Mutating a minibinder against the chaperone NapD

The target was the chaperone NapD from Cereibacter, with this sequence: MREPEAHISSAILRVRPGEEAAVVRRVMAVPGCEVAAAGEGRLVVLIETESRGATGAALTELTLLEGVHSACMVYEQVEALKTLGEKA

The starting minibinder had this sequence: GETVEFGGVRLPLDHLGRSPRRRRPDRAAVALFLPDLTLLAFARERGGRLRYYLHVADRDDRPVYQVATSDEAAFAEAVRRALAAQ

This is the structural model for those sequences.
Amino acid sequence: MREPEAHISSAILRVRPGEEAAVVRRVMAVPGCEVAAAGEGRLVVLIETESRGATGAALTELTLLEGVHSACMVYEQVEALKTLGEKA
Amino acid sequence: GETVEFGGVRLPLDHLGRSPRRRRPDRAAVALFLPDLTLLAFARERGGRLRYYLHVADRDDRPVYQVATSDEAAFAEAVRRALAAQ
Repeated sequence: MREPEAHISSAILRVRPGEEAAVVRRVMAVPGCEVAAAGEGRLVVLIETESRGATGAALTELTLLEGVHSACMVYEQVEALKTLGEKA
Repeated sequence: GETVEFGGVRLPLDHLGRSPRRRRPDRAAVALFLPDLTLLAFARERGGRLRYYLHVADRDDRPVYQVATSDEAAFAEAVRRALAAQ
């Protein structure tokens, strides 16, 4: 049994200008991903998963989406859900 | 000028990215697409309290700075510092 963890990452996607809404819909189909903001040919995507492997898989999927020129992970952090919200 | 508030800090409306979702305080997220940096501020509810995150990247999307804290005043100061380094 493993301690539950949140792997919290953000990525900046560069997309074709004017196609932000279409790419947002495609991102919504990627497990663990949420679009925080879009505009000016960019999306900021939040990636929240239970593992480093799942984060990597999500980032790879984002780079392959139609309309995405690039996807760069800005930050990755691991937070134990027990420590963040629970008292000892 | 025109601003929006997040986590006790006022963010300029210039360069504000559009959120595609209805926002709630415990899942709020805003991003600024500034000429030389992208600033992402977001919140998550953890154990009944809000925890704030700041992720800052430069114009080449390389990480510059981050904060994760439940201290709203510390978060606001971190955001102000990031904007001032602009």

Every structure and outcome here reflects how a structure prediction model saw the interface, and none was measured in a laboratory.

The first trial put leucine in place of Ala31 and glutamate in place of Val56, both in strands of the binder. The pair was predicted to be very harmful, and the complex could no longer be modelled with confidence. Ala31 had rested against the target's Val44, while Val56 had made a backbone hydrogen bond to the target's Tyr75. Leucine may have been too large, or glutamate may have unsettled its strand, but the two effects could not be separated. The starting design remained the baseline.

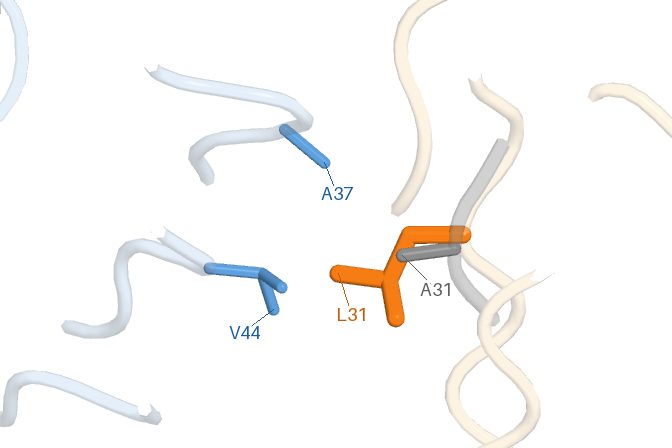
Leucine in place of Ala31 near the target's Ala37 and Val44, with the old side chain gray, the new one orange and target residues blue. Dashes in these pictures mark polar contacts in a single prediction; the text goes by what most predictions agree on, which may be fewer bonds.

Tryptophan in place of Ala29, in the same binder strand as Ala31, was predicted to be harmful and was dropped. The alanine had lain against the target's Ala36. The indole kept that contact and added a hydrogen bond to the Ala36 backbone, but the binder's Phe33 lost touch with the target's Gly39. The large ring perhaps disturbed the seating of the strand by more than its hydrogen bond repaid.

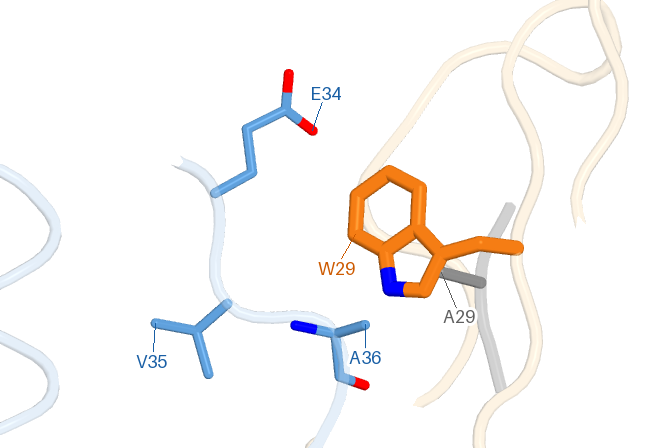
Tryptophan in place of Ala29, with the target's Glu34, Val35 and Ala36.

Next came valine in place of Ala57, a strand mutation predicted to be helpful. Alanine had reached only the target's Val74, whereas valine met both Val74 and Tyr75. Valine suits strands, and its two extra methyl groups plausibly covered more of this hydrophobic patch. Elsewhere the binder's Arg46 gained a salt bridge to the target's Glu79, while its Thr38, His55 and Asp61 each gave up some packing. Val57 entered the baseline.

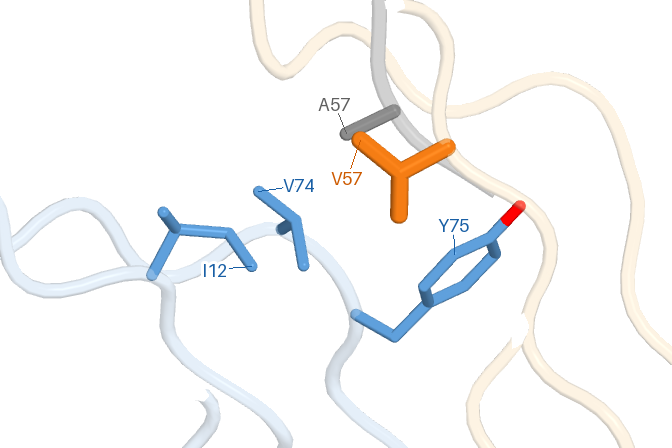
Valine in place of Ala57, with the target's Ile12, Val74 and Tyr75.

Glutamate in place of Phe42, another strand residue of the binder, was predicted to be harmless, though no improvement. The phenyl ring had sat against the target's Ile8 and Leu46. In a shifted pose, the glutamate instead hydrogen-bonded to the target's Ser10 and Tyr75, and the binder's Pro20, Ala29 and Ala31 lost contacts. The new polar partners may have offset the lost hydrophobic packing. The baseline kept Phe42.

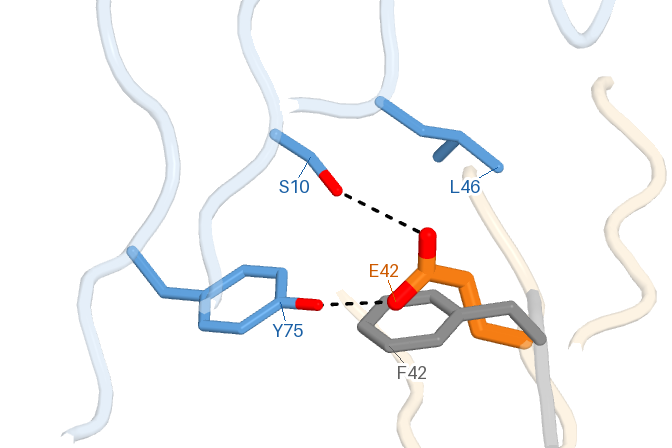
Glutamate in place of Phe42, with the target's Ser10, Leu46 and Tyr75 and the old binder laid onto the new pose.

The following trial combined tyrosine in place of Arg22, in a binder loop, with histidine in place of Val30, in a strand. The predicted effect was neutral, and neither was kept. Arg22 had formed a salt bridge with the target's Glu34 and hydrogen bonds to the backbone of Val35 and Ala36; tyrosine traded these for contact with the target's Met28. Val30 had only grazed the target's Ala36, and histidine found no lasting partner. The arginine's polar network was apparently replaceable.

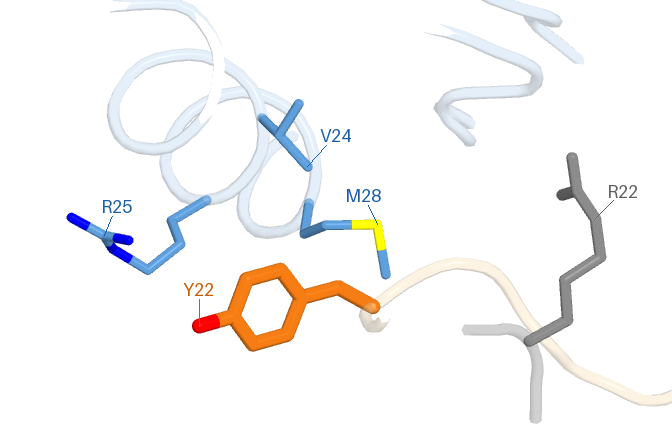
Tyrosine in place of Arg22, with the target's Val24, Arg25 and Met28 and the old binder laid onto the new pose.

Glycine in place of Ala29, together with leucine in place of Ala68, was also predicted to be harmless, leaving the baseline unchanged. Without the methyl group, binder position 29 only brushed the target's Ala36. Position 68, in another strand, had been at the fringe of the target's Gln77 and Glu79, and leucine made only a faint contact with Gln77. Position 29 thus seemed to tolerate shrinking better than enlargement.

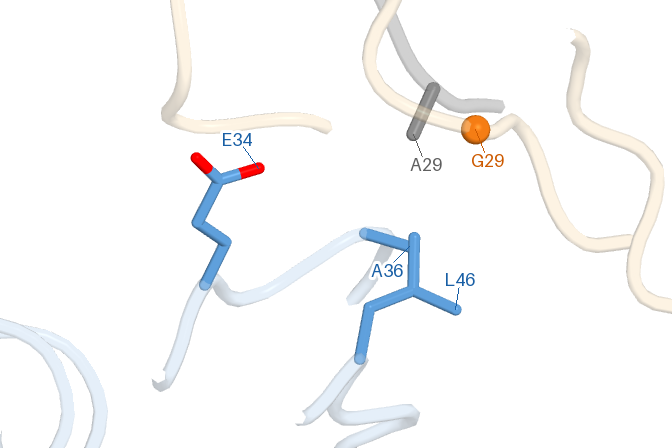
Glycine in place of Ala29, with the target's Glu34, Ala36 and Leu46.

Lysine in place of Pro20 and glycine in place of Gln66 made a pair that was predicted to be harmful and was discarded. The binder's loop proline had nestled against the target's Val24 and Val35, and the flexible, charged lysine held no steady contact. In the strand, Gln66 had leaned on the target's Tyr75, which glycine scarcely reached. Both mutations removed packing and allowed more backbone freedom, so either could have been responsible.

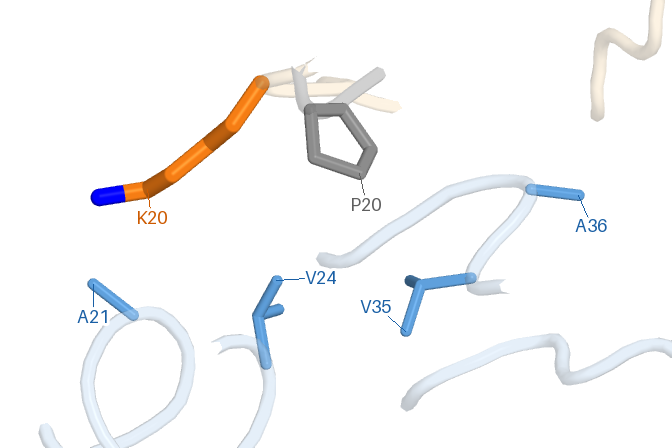
Lysine in place of Pro20, with the target's Ala21, Val24, Val35 and Ala36.

With tyrosine in place of Arg59, in a binder loop, the prediction was essentially unchanged. Both residues made only glancing contact with the target's Arg14, so exchanging a positive charge for an aromatic ring probably had little to act on. The binder's Pro20 also slipped off the target's Val24 at no evident cost. Arg59 stayed.

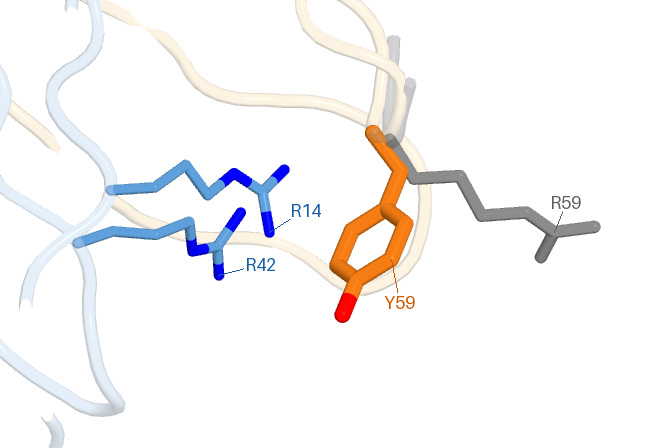
Tyrosine in place of Arg59, with the target's Arg14 and Arg42.

Lysine in place of Arg22 was likewise predicted to be harmless and was not adopted. Lysine preserved the charge, but it has no guanidinium group to reach several acceptors at once, and it kept none of the bonds to the target's Glu34, Val35 and Ala36. The binder's Leu40 and Tyr53 also lost some packing. As with tyrosine at this position, the result suggested that those loop bonds contributed little.

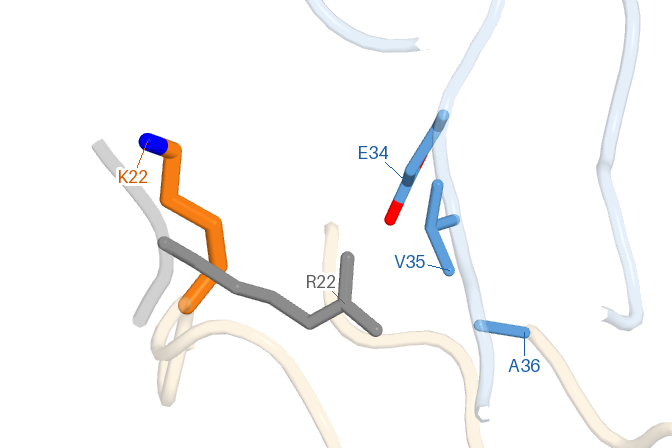
Lysine in place of Arg22, with the target's Glu34, Val35 and Ala36.

The next trial introduced arginine in place of Leu16, in a binder loop, and valine in place of Ala43, in a strand. Together they were predicted to be helpful, and both joined the baseline. Neither position had a stable contact with the target before or after, so direct contacts did not explain the gain. Elsewhere the binder's Ala31 gained packing and a backbone hydrogen bond with the target's Ala36, while its Arg18 and Pro20 released their contacts. Valine may have steadied the sheet, or arginine may have rearranged the loop, but neither was tested alone.

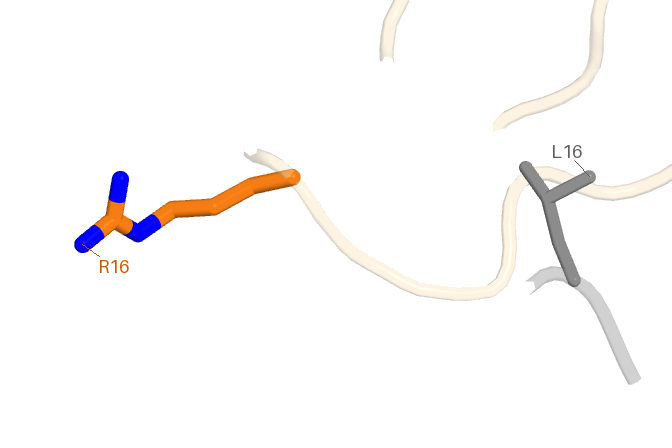
Arginine in place of Leu16, with the old binder laid onto the new pose and no target residue close enough to draw.

Tyrosine in place of His15 was predicted to make no real difference. This binder loop histidine had skimmed the target from Val35 to Ala38, and the larger ring settled against Val24, Ala37 and Ala38. Such nonpolar neighbors suit an aromatic side chain, yet the extra packing brought no advantage, perhaps because the loop was only loosely held. The baseline retained His15.

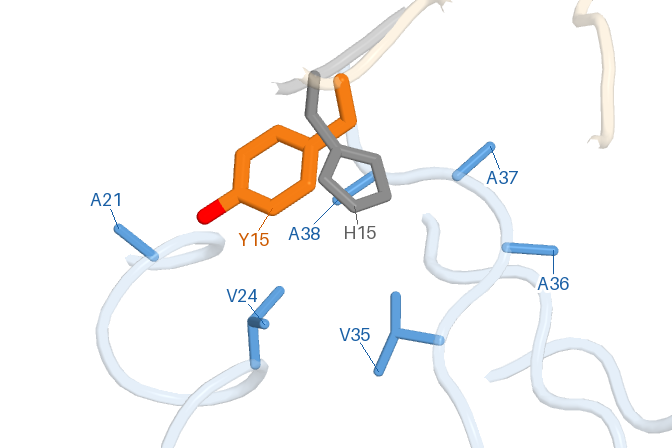
Tyrosine in place of His15, with the target's Val24, Ala37 and Ala38 among the surrounding residues.

Arginine in place of Ala29, paired with glutamate in place of Arg59, was predicted to be strongly harmful and was set aside. Ala29 by then lay only lightly against the target's Glu34 and Leu46. Arginine made a salt bridge to Glu34, a hydrogen bond to the Val35 backbone and contact with Ala36, but the binder's Ala31 lost its backbone bond to Ala36. Position 59 stayed at the margin of the target's Arg14. The result echoed the tryptophan trial and suggested that bulk at position 29 displaced the strand, although Glu59 could not be ruled out.

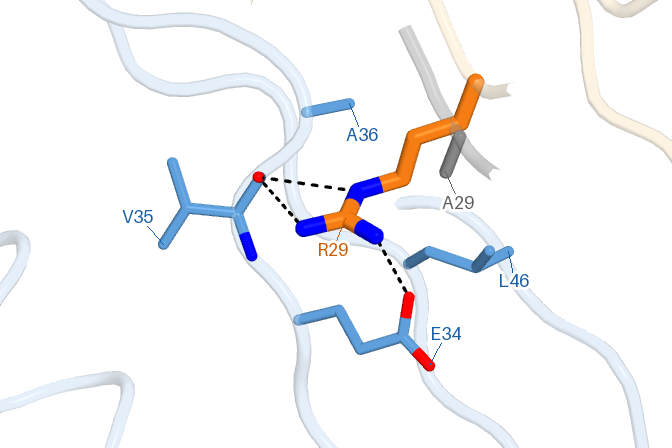
Arginine in place of Ala29, with the target's Glu34, Val35, Ala36 and Leu46.

Tyrosine in place of Arg46, at the end of a binder strand, was predicted to be helpful. The arginine had formed salt bridges with the target's Glu48 and Glu79 and touched Leu81 and Leu84. Tyrosine fitted against Ala6, Glu48, Glu79 and Leu81 and hydrogen-bonded to Glu48. Next door, the binder's Gly47 gained a backbone hydrogen bond to the target's Leu81, although its Ala31 and His55 each lost a hydrogen bond. A rigid ring with a polar tip probably suited this partly hydrophobic, partly acidic site better than a flexible charge did. Tyr46 was carried forward.

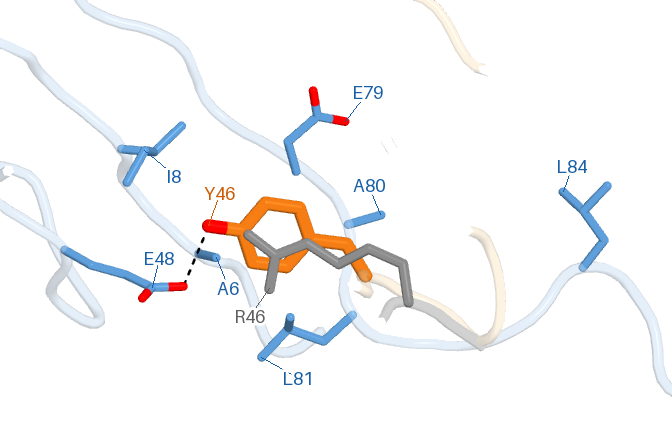
Tyrosine in place of Arg46, with target residues including Ala6, Glu48, Glu79 and Leu81.

Two binder loop mutations followed, proline in place of Arg22 and alanine in place of Pro63, and they were predicted to be harmless but were not retained. Arg22 had already left the interface, and proline stayed clear of it too. Alanine preserved the contact of Pro63 with the target's Tyr75, which suggested that the proline ring was not needed for it. The binder's Arg18 and Pro20 picked up contacts with the target's Ala38 and Ala36, without apparent benefit.

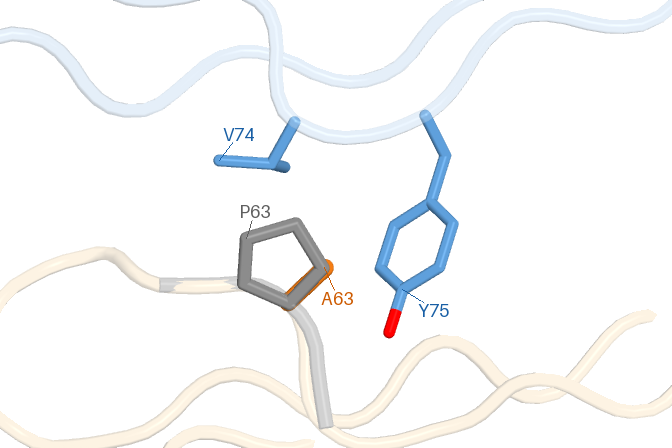
Alanine in place of Pro63, with the target's Val74 and Tyr75.

Aspartate in place of Ala31, combined with leucine in place of Val57, was predicted to be severely harmful, so the baseline stood. The pose shifted, and binder position 31 went from the target's Ala36 and Val44 to Ala37, while the binder's Phe33 came away from the target's Ala38 and Val44. Leucine still touched the target's Val74 and Tyr75. A carboxylate facing a nonpolar surface was the likelier cause, though the larger leucine may also have pushed the chains out of alignment.

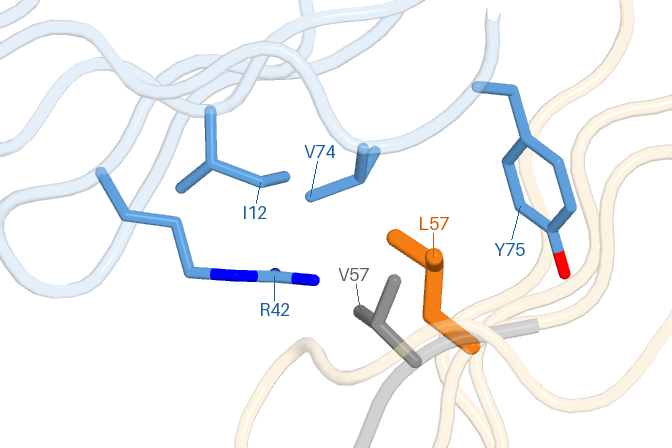
Leucine in place of Val57, with the target's Ile12, Arg42, Val74 and Tyr75.

Arginine in place of Phe42 and threonine in place of Tyr46 were together predicted to be very harmful, and no reliable binding arrangement emerged. This removed both the binder ring against the target's Ile8 and Leu46 and the one among Ala6, Glu48, Glu79 and Leu81. Since glutamate had been tolerated at position 42, losing the phenylalanine seemed an insufficient explanation. Arginine may have fitted poorly there, threonine may have been too short to stand in for tyrosine, or both. Neither was kept.

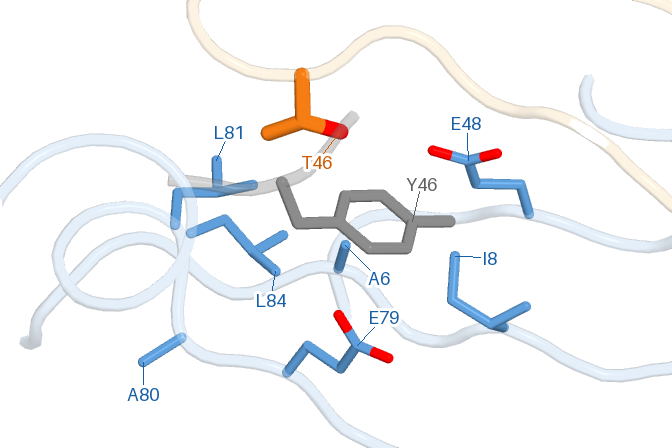
Threonine in place of Tyr46, with target residues including Ala6, Glu48, Glu79 and Leu81.

Tyrosine in place of Leu40, in the same binder strand, was predicted to be markedly harmful and was rejected. Leucine had rested on the target's Val44 and Leu46. Tyrosine kept both, reached Ile12 and hydrogen-bonded to Ser10. However, the binder's Ala31 lost the target's Ala36 and Val44, and the bond from its Gly47 to the target's Leu81 disappeared. The longer ring probably acted as a wedge, making contacts of its own at its neighbors' expense.

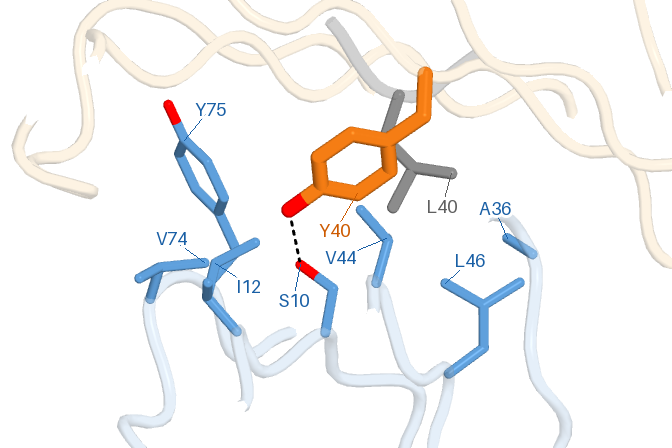
Tyrosine in place of Leu40, with target residues including Ser10, Ile12, Val44 and Leu46.

The best design therefore carried Arg16, Val43, Tyr46 and Val57. It was predicted to be far better than the start, with a confidently modelled interface, and its sequence was: GETVEFGGVRLPLDHRGRSPRRRRPDRAAVALFLPDLTLLAFVREYGGRLRYYLHVVDRDDRPVYQVATSDEAAFAEAVRRALAAQ

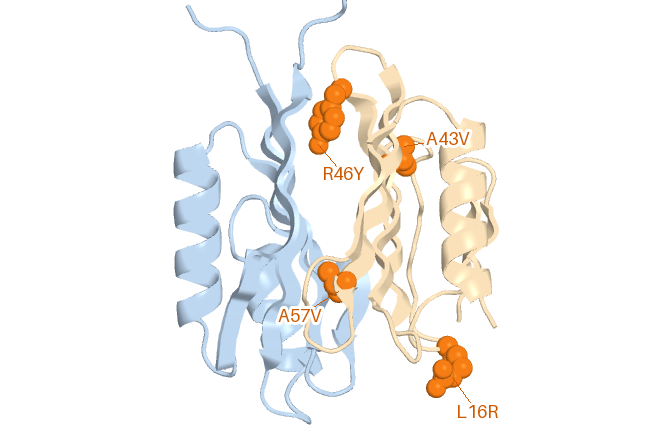
The whole final complex, with the target pale blue, the binder pale orange and the side chains that differ from the start as orange spheres.

The predictions favored a binder that laid closely fitting strands across the target's sheet. The binder's Ala31, Phe33, Leu40 and Phe42 covered the nonpolar surface around the target's Ile8, Ala36, Val44 and Leu46, although position 42 also accepted glutamate in a shifted pose. Valine was favored over alanine at binder position 57, against the target's Val74 and Tyr75, and that tyrosine also took backbone hydrogen bonds from binder residues 56, 64 and 65. By the target's acidic Glu34, Glu48 and Glu79, the binder held Arg27, Arg44, Arg51 and Tyr53, but at position 46 tyrosine was preferred to arginine. The binder's His55 and Asp61 supplied polar partners for the target's Ser10 and Arg14.

The predictions argued against large side chains at binder position 29 and tyrosine at 40. On the weaker evidence of paired mutations, they also disfavored bulk or charge at 31, a short residue at 46, and stripping the packing from 20 and 66 together. Changes at loop positions 15, 22 and 59 brought no gain, and a mutation's new contacts seemed to count for little when they unseated the surrounding strands.